User: The target is a response regulator from a Deltaproteobacteria bacterium, possibly just one domain of it, and the binder is an 87-residue minibinder.

Target sequence: MSDPDRKPRILIVEDHPLIAELVETRLRIEGMQAIKCTSGREALEVVGRELLDVVILDIMMPDVDGYEVLRHIRSRSTTATLPVIFLTAKSTPADIEKGLAMGANYYITKPFSGLDLVRKVRLCLGEHAVSSQPPVVG

Starting binder: MSEEEVKEVIKMILRFFPGDEDDYVEVELVSPSVKSPVEVVRLMRSVLESMLKDKEDVPERTLKLRREGGDEPLIIAKVVLRKKPPQ

Backbone model:
């Protein structure tokens, strides 16, 4: 049974330490919990263990990239509806279309606004309570 | 880190916080050393929290950021936070 007063738990998958620290700091100020992973491999472990509300996910990582992490999330029944926001330097229209077609809920290109990030996280948290309305997974 | 790198990190942090308001950032550095961009974020945490909670037009601030236990500031940044001009 979920605790309606608990802080949302956000996974940040980002190998660039400055970006990870910026995102973590902003989310904590906004009243959320943040967990940082520095690799796609670590992300796969954490997604399997932790109760998460949103994943913020870079695509460009050396071993396990963000596409592979998203495929894993969507392929397992326990995480298939977990909201995912790509946060990435891959910014061409084709890149964006691919990410959304693979089932990401939102796509944010670097450089990015903290306000835009928080807004999209809050939209995902609303979708967690009601699975509909905004752009849908796949 | 070079002075230019620190200034760019501070500008990036301030544009990420407190949102999309036009930020004019003037940076004066008095720094014996700053090891990494992450250290800059950590030094700025309490100031960033204050800026987000304040929400008021504070036309400018001087930030003096220091490691705990340090006597001298690592960074002095003159920060101007401006809303877009009224239309």
């Amino acid at each position: 049974m979920s605790d309606p007063d608990r802080k949302p738990r956000i996974l940040i998958v980002e190998d660039h330490p400055l970006i990870a620290e910026l995102v973590e700091t902003r989310l904590r100020i906004e009243g959320m919990q943040a967990i940082k992973c520095t690799s796609g491999r670590e992300a796969l472990e954490v997604v399997g263990r932790e109760l998460l509300d949103v994943v913020i996910l870079d695509i460009m990582m050396p071993d396990v990239d963000g596409y592979e992490v998203l495929r894993h999330i969507r392929s397992r029944s326990t995480t298939a509806t977990l909201p995912v926001i790509f946060l990435t330097a891959k910014s061409t229209p084709a890149d964006i279309e691919k990410g959304l077609a693979m089932g990401a809920n939102y796509y944010i290109t670097k450089p990015f606004s903290g306000l835009d990030l928080v807004r999209k996280v809050r939209l995902c948290l609303g979708e967690h309570a009601v699975s509909s309305q905004p752009p849908v997974v796949g | 880190m070079s002075e230019e790198e620190v200034k760019e990190v501070i500008k990036m942090i301030l544009r990420f916080f407190p949102g999309d308001e036009d930020d004019y950032v003037e940076v004066e550095l008095v720094s014996p050393s700053v090891k990494s961009p992450v250290e800059v974020v950590r030094l700025m945490r309490s100031v960033l929290e204050s800026m987000l909670k304040d929400k008021e037009d504070v036309p400018e601030r001087t930030l003096k950021l220091r490691r705990e236990g340090g006597d001298e500031p690592l960074i002095i940044a003159k920060v101007v936070l401006r809303k877009k001009p009224p239309q």

Where does the binder sit?

Reply: It lies along the target helix spanning Pro17 to Ile29 and reaches the neighboring patch of Phe112, Ser113 and Gly114. All structures and binding effects here are computed estimates, with no experiment behind them.

User: Each swap is made in the binder and compared with the current lead, initially the starting design. Leu52, in the second helix, rests against target Arg26 and Ile29. Is Leu52 to Tyr likely to strengthen binding?

Reply: No, it probably weakens it. The variant has no reliably predicted placement on the target, so its contacts cannot be read. The larger, rigid ring may fit poorly where leucine sits.

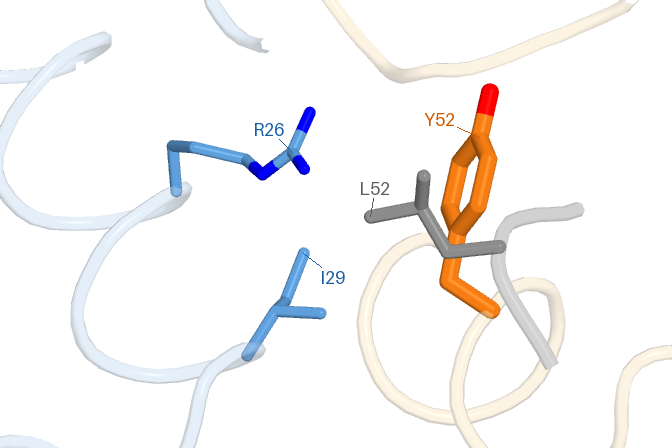
Leu52 to Tyr near target Arg26 and Ile29, with the old side chain gray, the new one orange and target residues blue. Here and below, any dashes link polar atoms that lie close in one sampled model; the description keeps to bonds found in a majority of the models.

User: Consider Pro18 to Phe, at a loop position with no steady target contact. Does it raise, lower, or preserve binding?

Reply: It raises predicted binding greatly, and this variant becomes the current lead. Phe18 has no steady hold on the target either, so its contacts do not explain the gain. Replacing proline might let the loop settle differently beside the binder's Phe16 and Phe17, but that is conjecture.

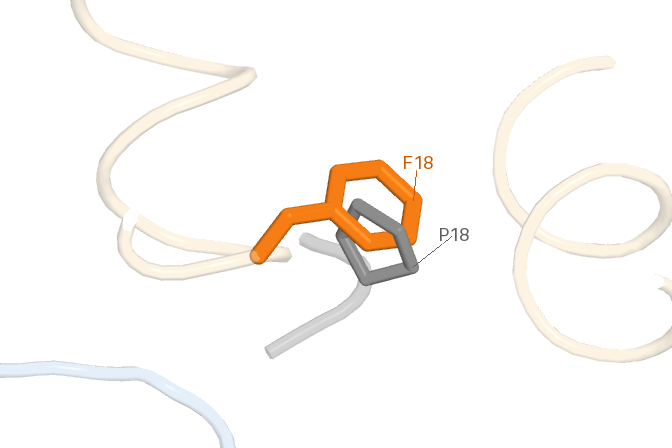
Pro18 to Phe, with no target residue close enough to draw.

User: Met12, in the first helix, touches target Leu18. Would Met12 to Phe be a gain or a loss?

Reply: Neither one, by prediction, so Met12 stays. The ring touches target Leu18 and Leu22, while the binder's Arg45 loses touch with target Thr25. Either hydrophobic side chain seems to suit these leucines.

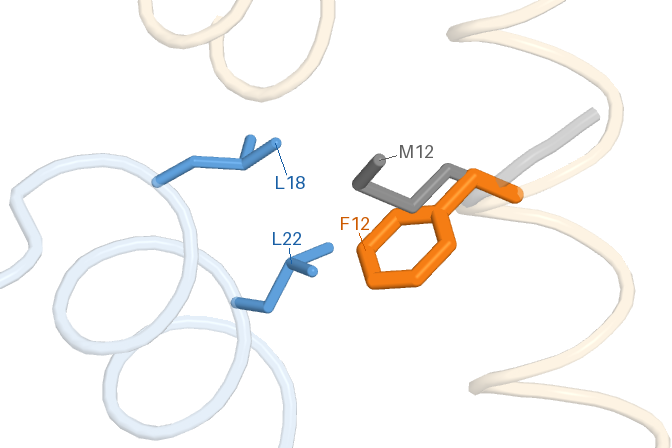
Met12 to Phe beside target Leu18 and Leu22.

User: Val38, early in the second helix, meets target Pro17 and Glu21. Is Val38 to Pro likely to strengthen binding?

Reply: No, it is probably neutral and is not kept. Proline meets the same residues, and a helix's first turn often tolerates it. The binder's Arg42 no longer lies near the like-charged target Lys36, to no evident benefit.

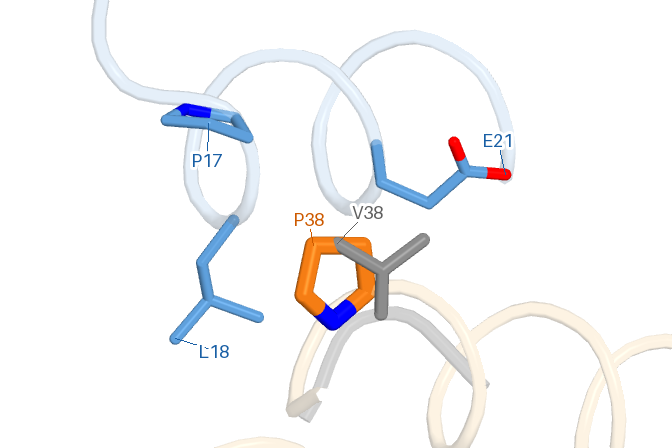
Val38 to Pro near target Pro17, Leu18 and Glu21.

User: Consider Leu52 to Arg, replacing the leucine against target Arg26 and Ile29. What happens to binding?

Reply: The prediction is that it falls. Arginine keeps Ile29 and forms a salt bridge with target Glu30, but loses its packing against Arg26. The charge pair apparently cannot make up for leucine's compact nonpolar fit.

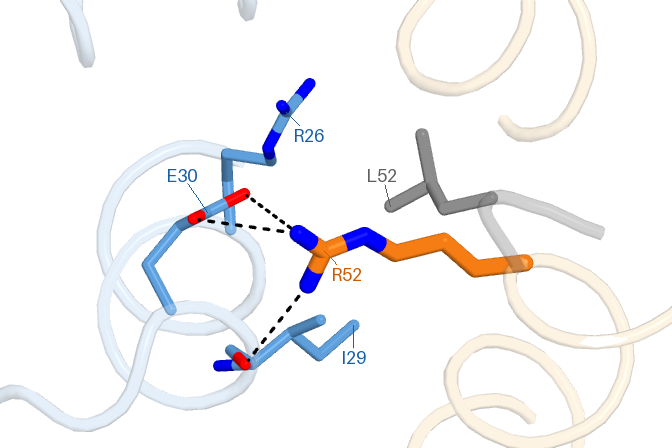
Leu52 to Arg near target Arg26, Ile29 and Glu30.

User: In the current lead, Phe16 of the first helix nestles among target Leu22, Val23, Arg26, Phe112, Ser113 and Gly114, with a backbone hydrogen bond to Gly114. Would Phe16 to Met be a gain or a loss?

Reply: A predicted loss. Methionine retains the hydrogen bond but packs only against Leu22 and Phe112. A slender, flexible chain probably fills the space between helix and patch less completely than a broad ring.

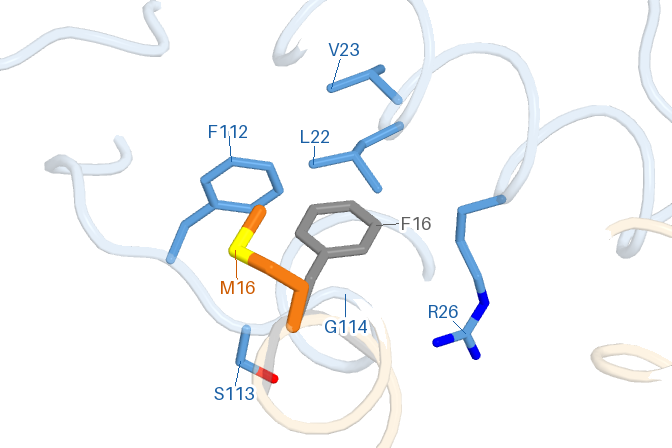
Phe16 to Met among target Leu22, Val23, Arg26, Phe112, Ser113 and Gly114.

User: Glu49, in the second helix, leans on target Ile29. Is Glu49 to Met likely to strengthen binding?

Reply: No, it probably weakens it. Methionine still touches Ile29, and a nonpolar partner would seem to suit isoleucine, so the contacts leave this loss unexplained.

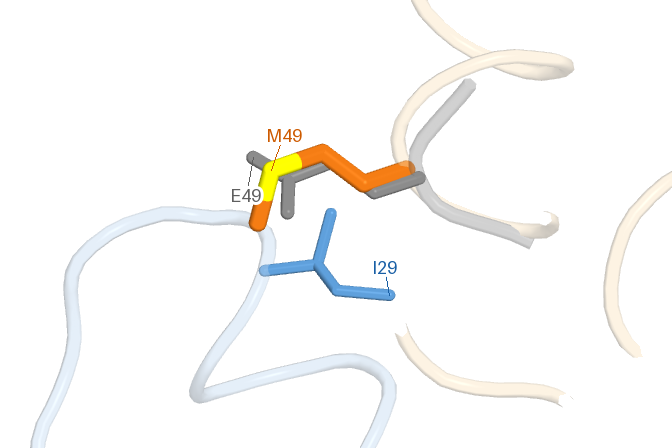
Glu49 to Met beside target Ile29.

User: Consider Phe17 to Leu. This first-helix ring lies against target Thr25, Arg26 and Ile29. Does the swap raise, lower, or preserve binding?

Reply: It lowers predicted binding sharply. Leucine only grazes Arg26 and loses Thr25 and Ile29. Though hydrophobic, it likely lacks the reach and flat face needed to span this stretch of helix.

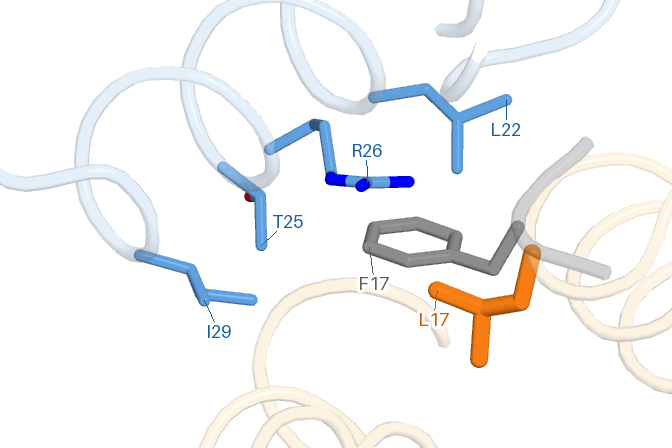
Phe17 to Leu near target Leu22, Thr25, Arg26 and Ile29.

User: Would Phe17 to Ile, replacing that same ring, be a gain or a loss?

Reply: A loss in the model, though milder than with leucine. Isoleucine sits against Arg26 but misses Thr25 and Ile29, and the binder's Leu52 also loses Arg26. Again, a smaller side chain seems unable to cover the surface.

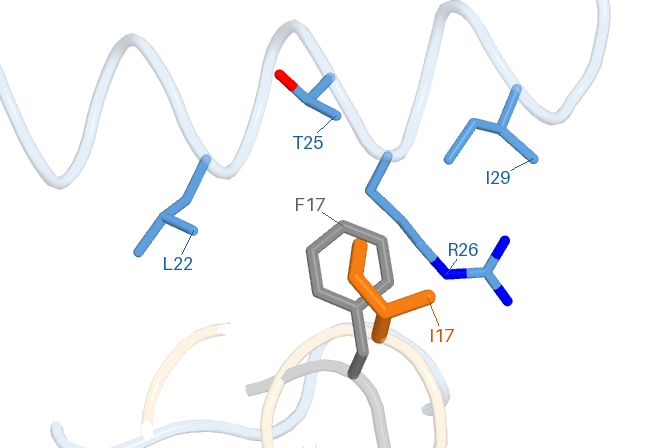
Phe17 to Ile near target Leu22, Thr25, Arg26 and Ile29.

User: Arg45, in the second helix, forms a salt bridge with target Glu21 and touches Thr25. Is Arg45 to Tyr likely to strengthen binding?

Reply: No, it is probably neutral, and Arg45 remains. Tyrosine gives up the bridge and lies along target Thr25, Arg28 and Ile29. The broader packing may offset the lost charge pair.

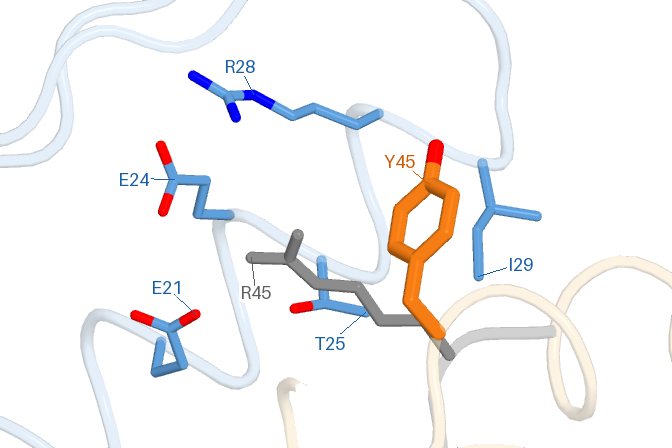
Arg45 to Tyr near target Glu21, Glu24, Thr25, Arg28 and Ile29.

User: Consider Leu52 to Glu, again at the contact with target Arg26 and Ile29. Which way does binding go?

Reply: It is expected to drop. Glutamate forms a salt bridge with Arg26, but loses Ile29 and comes near the negative target Glu30. Taken with tyrosine and arginine, this suggests a preference for a medium-sized nonpolar side chain here.

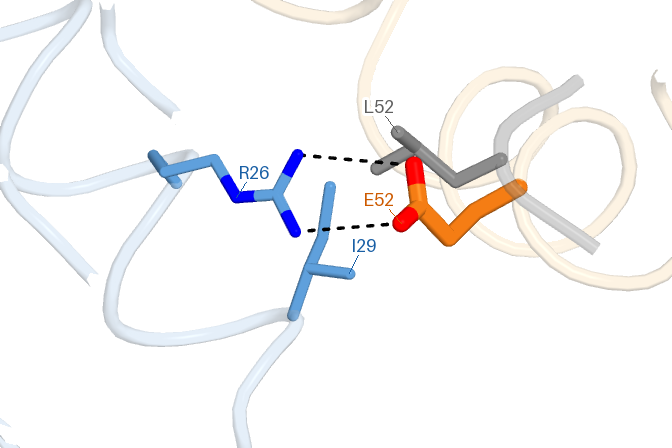
Leu52 to Glu near target Arg26 and Ile29.

User: Would Phe17 to Glu, replacing the ring over target Thr25, Arg26 and Ile29, be a gain or a loss?

Reply: A large predicted loss. Glutamate pairs with Arg26, but the ring's packing disappears, and the binder's Phe16 loses its contact with Arg26 too. That arginine seems more useful as a surface to cover than as a charge to match.

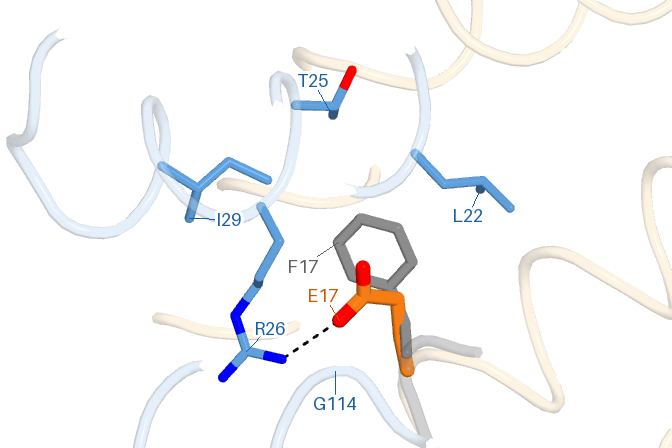
Phe17 to Glu near target Leu22, Thr25, Arg26, Ile29 and Gly114.

User: Ser33 sits in a loop, without lasting target contact. Is Ser33 to Ala likely to strengthen binding?

Reply: No, it is probably neutral, so the current lead stands. Alanine also stays clear of the target, and the lost hydroxyl appears to matter little.

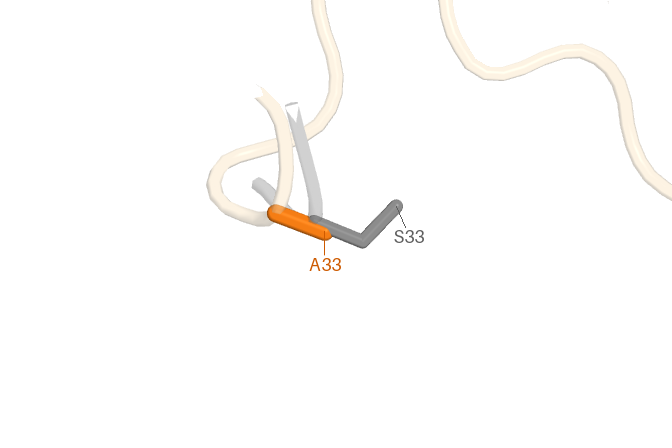
Ser33 to Ala, with no target residue near enough to show.

User: Consider Glu49 to Tyr, where the glutamate touches target Ile29. Does it raise, lower, or preserve binding?

Reply: It roughly preserves predicted binding and is not carried forward. Tyrosine keeps Ile29, while the binder's Arg45 loses its contact with target Thr25. Glutamate, methionine and tyrosine all reach Ile29, so that contact cannot explain why only methionine fares worse.

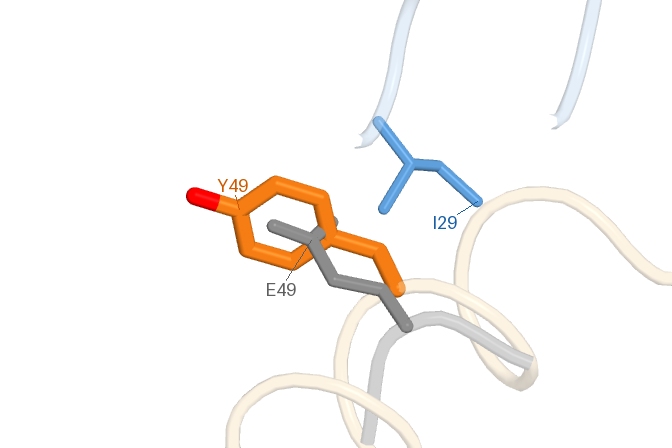
Glu49 to Tyr beside target Ile29.

User: Leu48, in the second helix, just brushes target Ile29. Would Leu48 to Met be a gain or a loss?

Reply: A computed loss. Methionine's contact with Ile29 is equally faint, but the binder's Leu52 slips off target Arg26. Leu48 may help hold its neighbors in place.

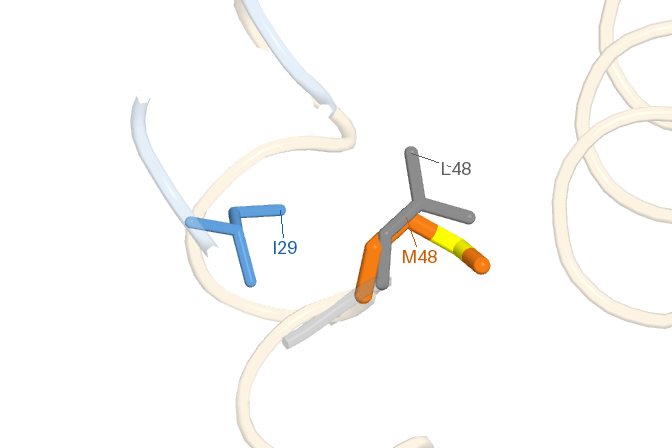
Leu48 to Met near target Ile29.

User: Gly19, in the loop after the first helix, makes no consistent target contact. Is Gly19 to Pro likely to strengthen binding?

Reply: Yes, likely, and this variant becomes the current lead. Proline rests against target Ser113. It may help both by adding contact surface and by stiffening a loop that glycine leaves flexible.

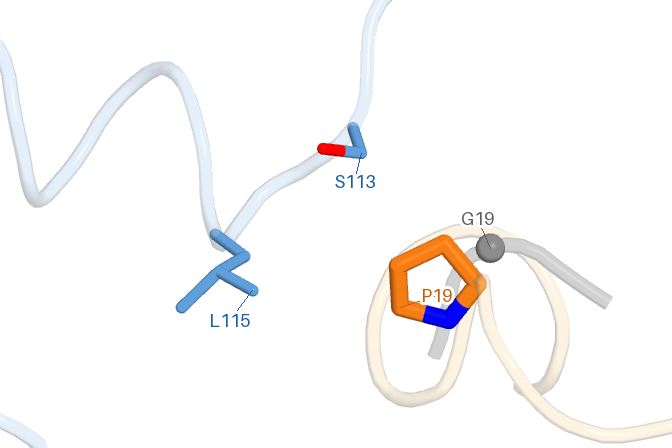
Gly19 to Pro near target Ser113 and Leu115.

User: Which design is best overall?

Reply: The one carrying Pro18 to Phe and Gly19 to Pro. Its interface is confidently modeled, and it is predicted to bind far better than the starting design.

Final binder: MSEEEVKEVIKMILRFFFPDEDDYVEVELVSPSVKSPVEVVRLMRSVLESMLKDKEDVPERTLKLRREGGDEPLIIAKVVLRKKPPQ

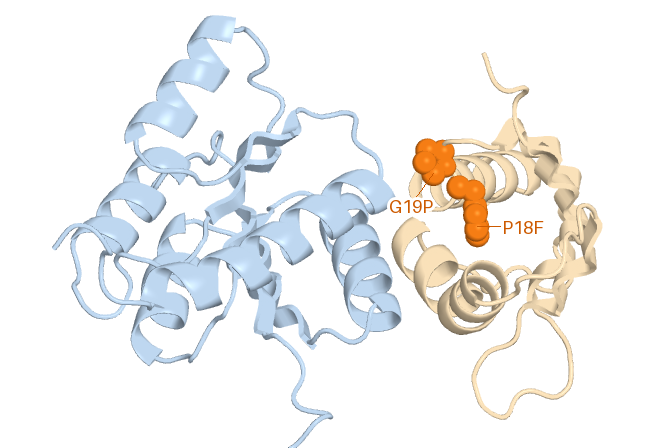
The whole final complex, with the target pale blue, the binder pale orange and the side chains that differ from the start as orange spheres.

User: What does this target want from a binder?

Reply: The predictions favor aromatic rings at binder positions 16 and 17, with Phe16 between the target helix and the Phe112 patch, and Phe17 across target Thr25, Arg26 and Ile29. They favor leucine at 52, against target Arg26 and Ile29, and at nearby 48. In the loop, they favor phenylalanine at 18, for unclear reasons, and proline at 19, against target Ser113.

The binder's Ile13, Pro37 and Val41 add nonpolar contact around target Leu18 and Leu22, and its Arg42 pairs with target Glu21, though no swap tests these. There is some latitude elsewhere: methionine or phenylalanine at 12, valine or proline at 38, arginine or tyrosine at 45, and glutamate or tyrosine at 49.

The predictions argue against replacing the rings at 16 and 17 with smaller aliphatic side chains, placing tyrosine at 52 or methionine at 48 or 49, and trading the packing at 17 or 52 for a salt bridge.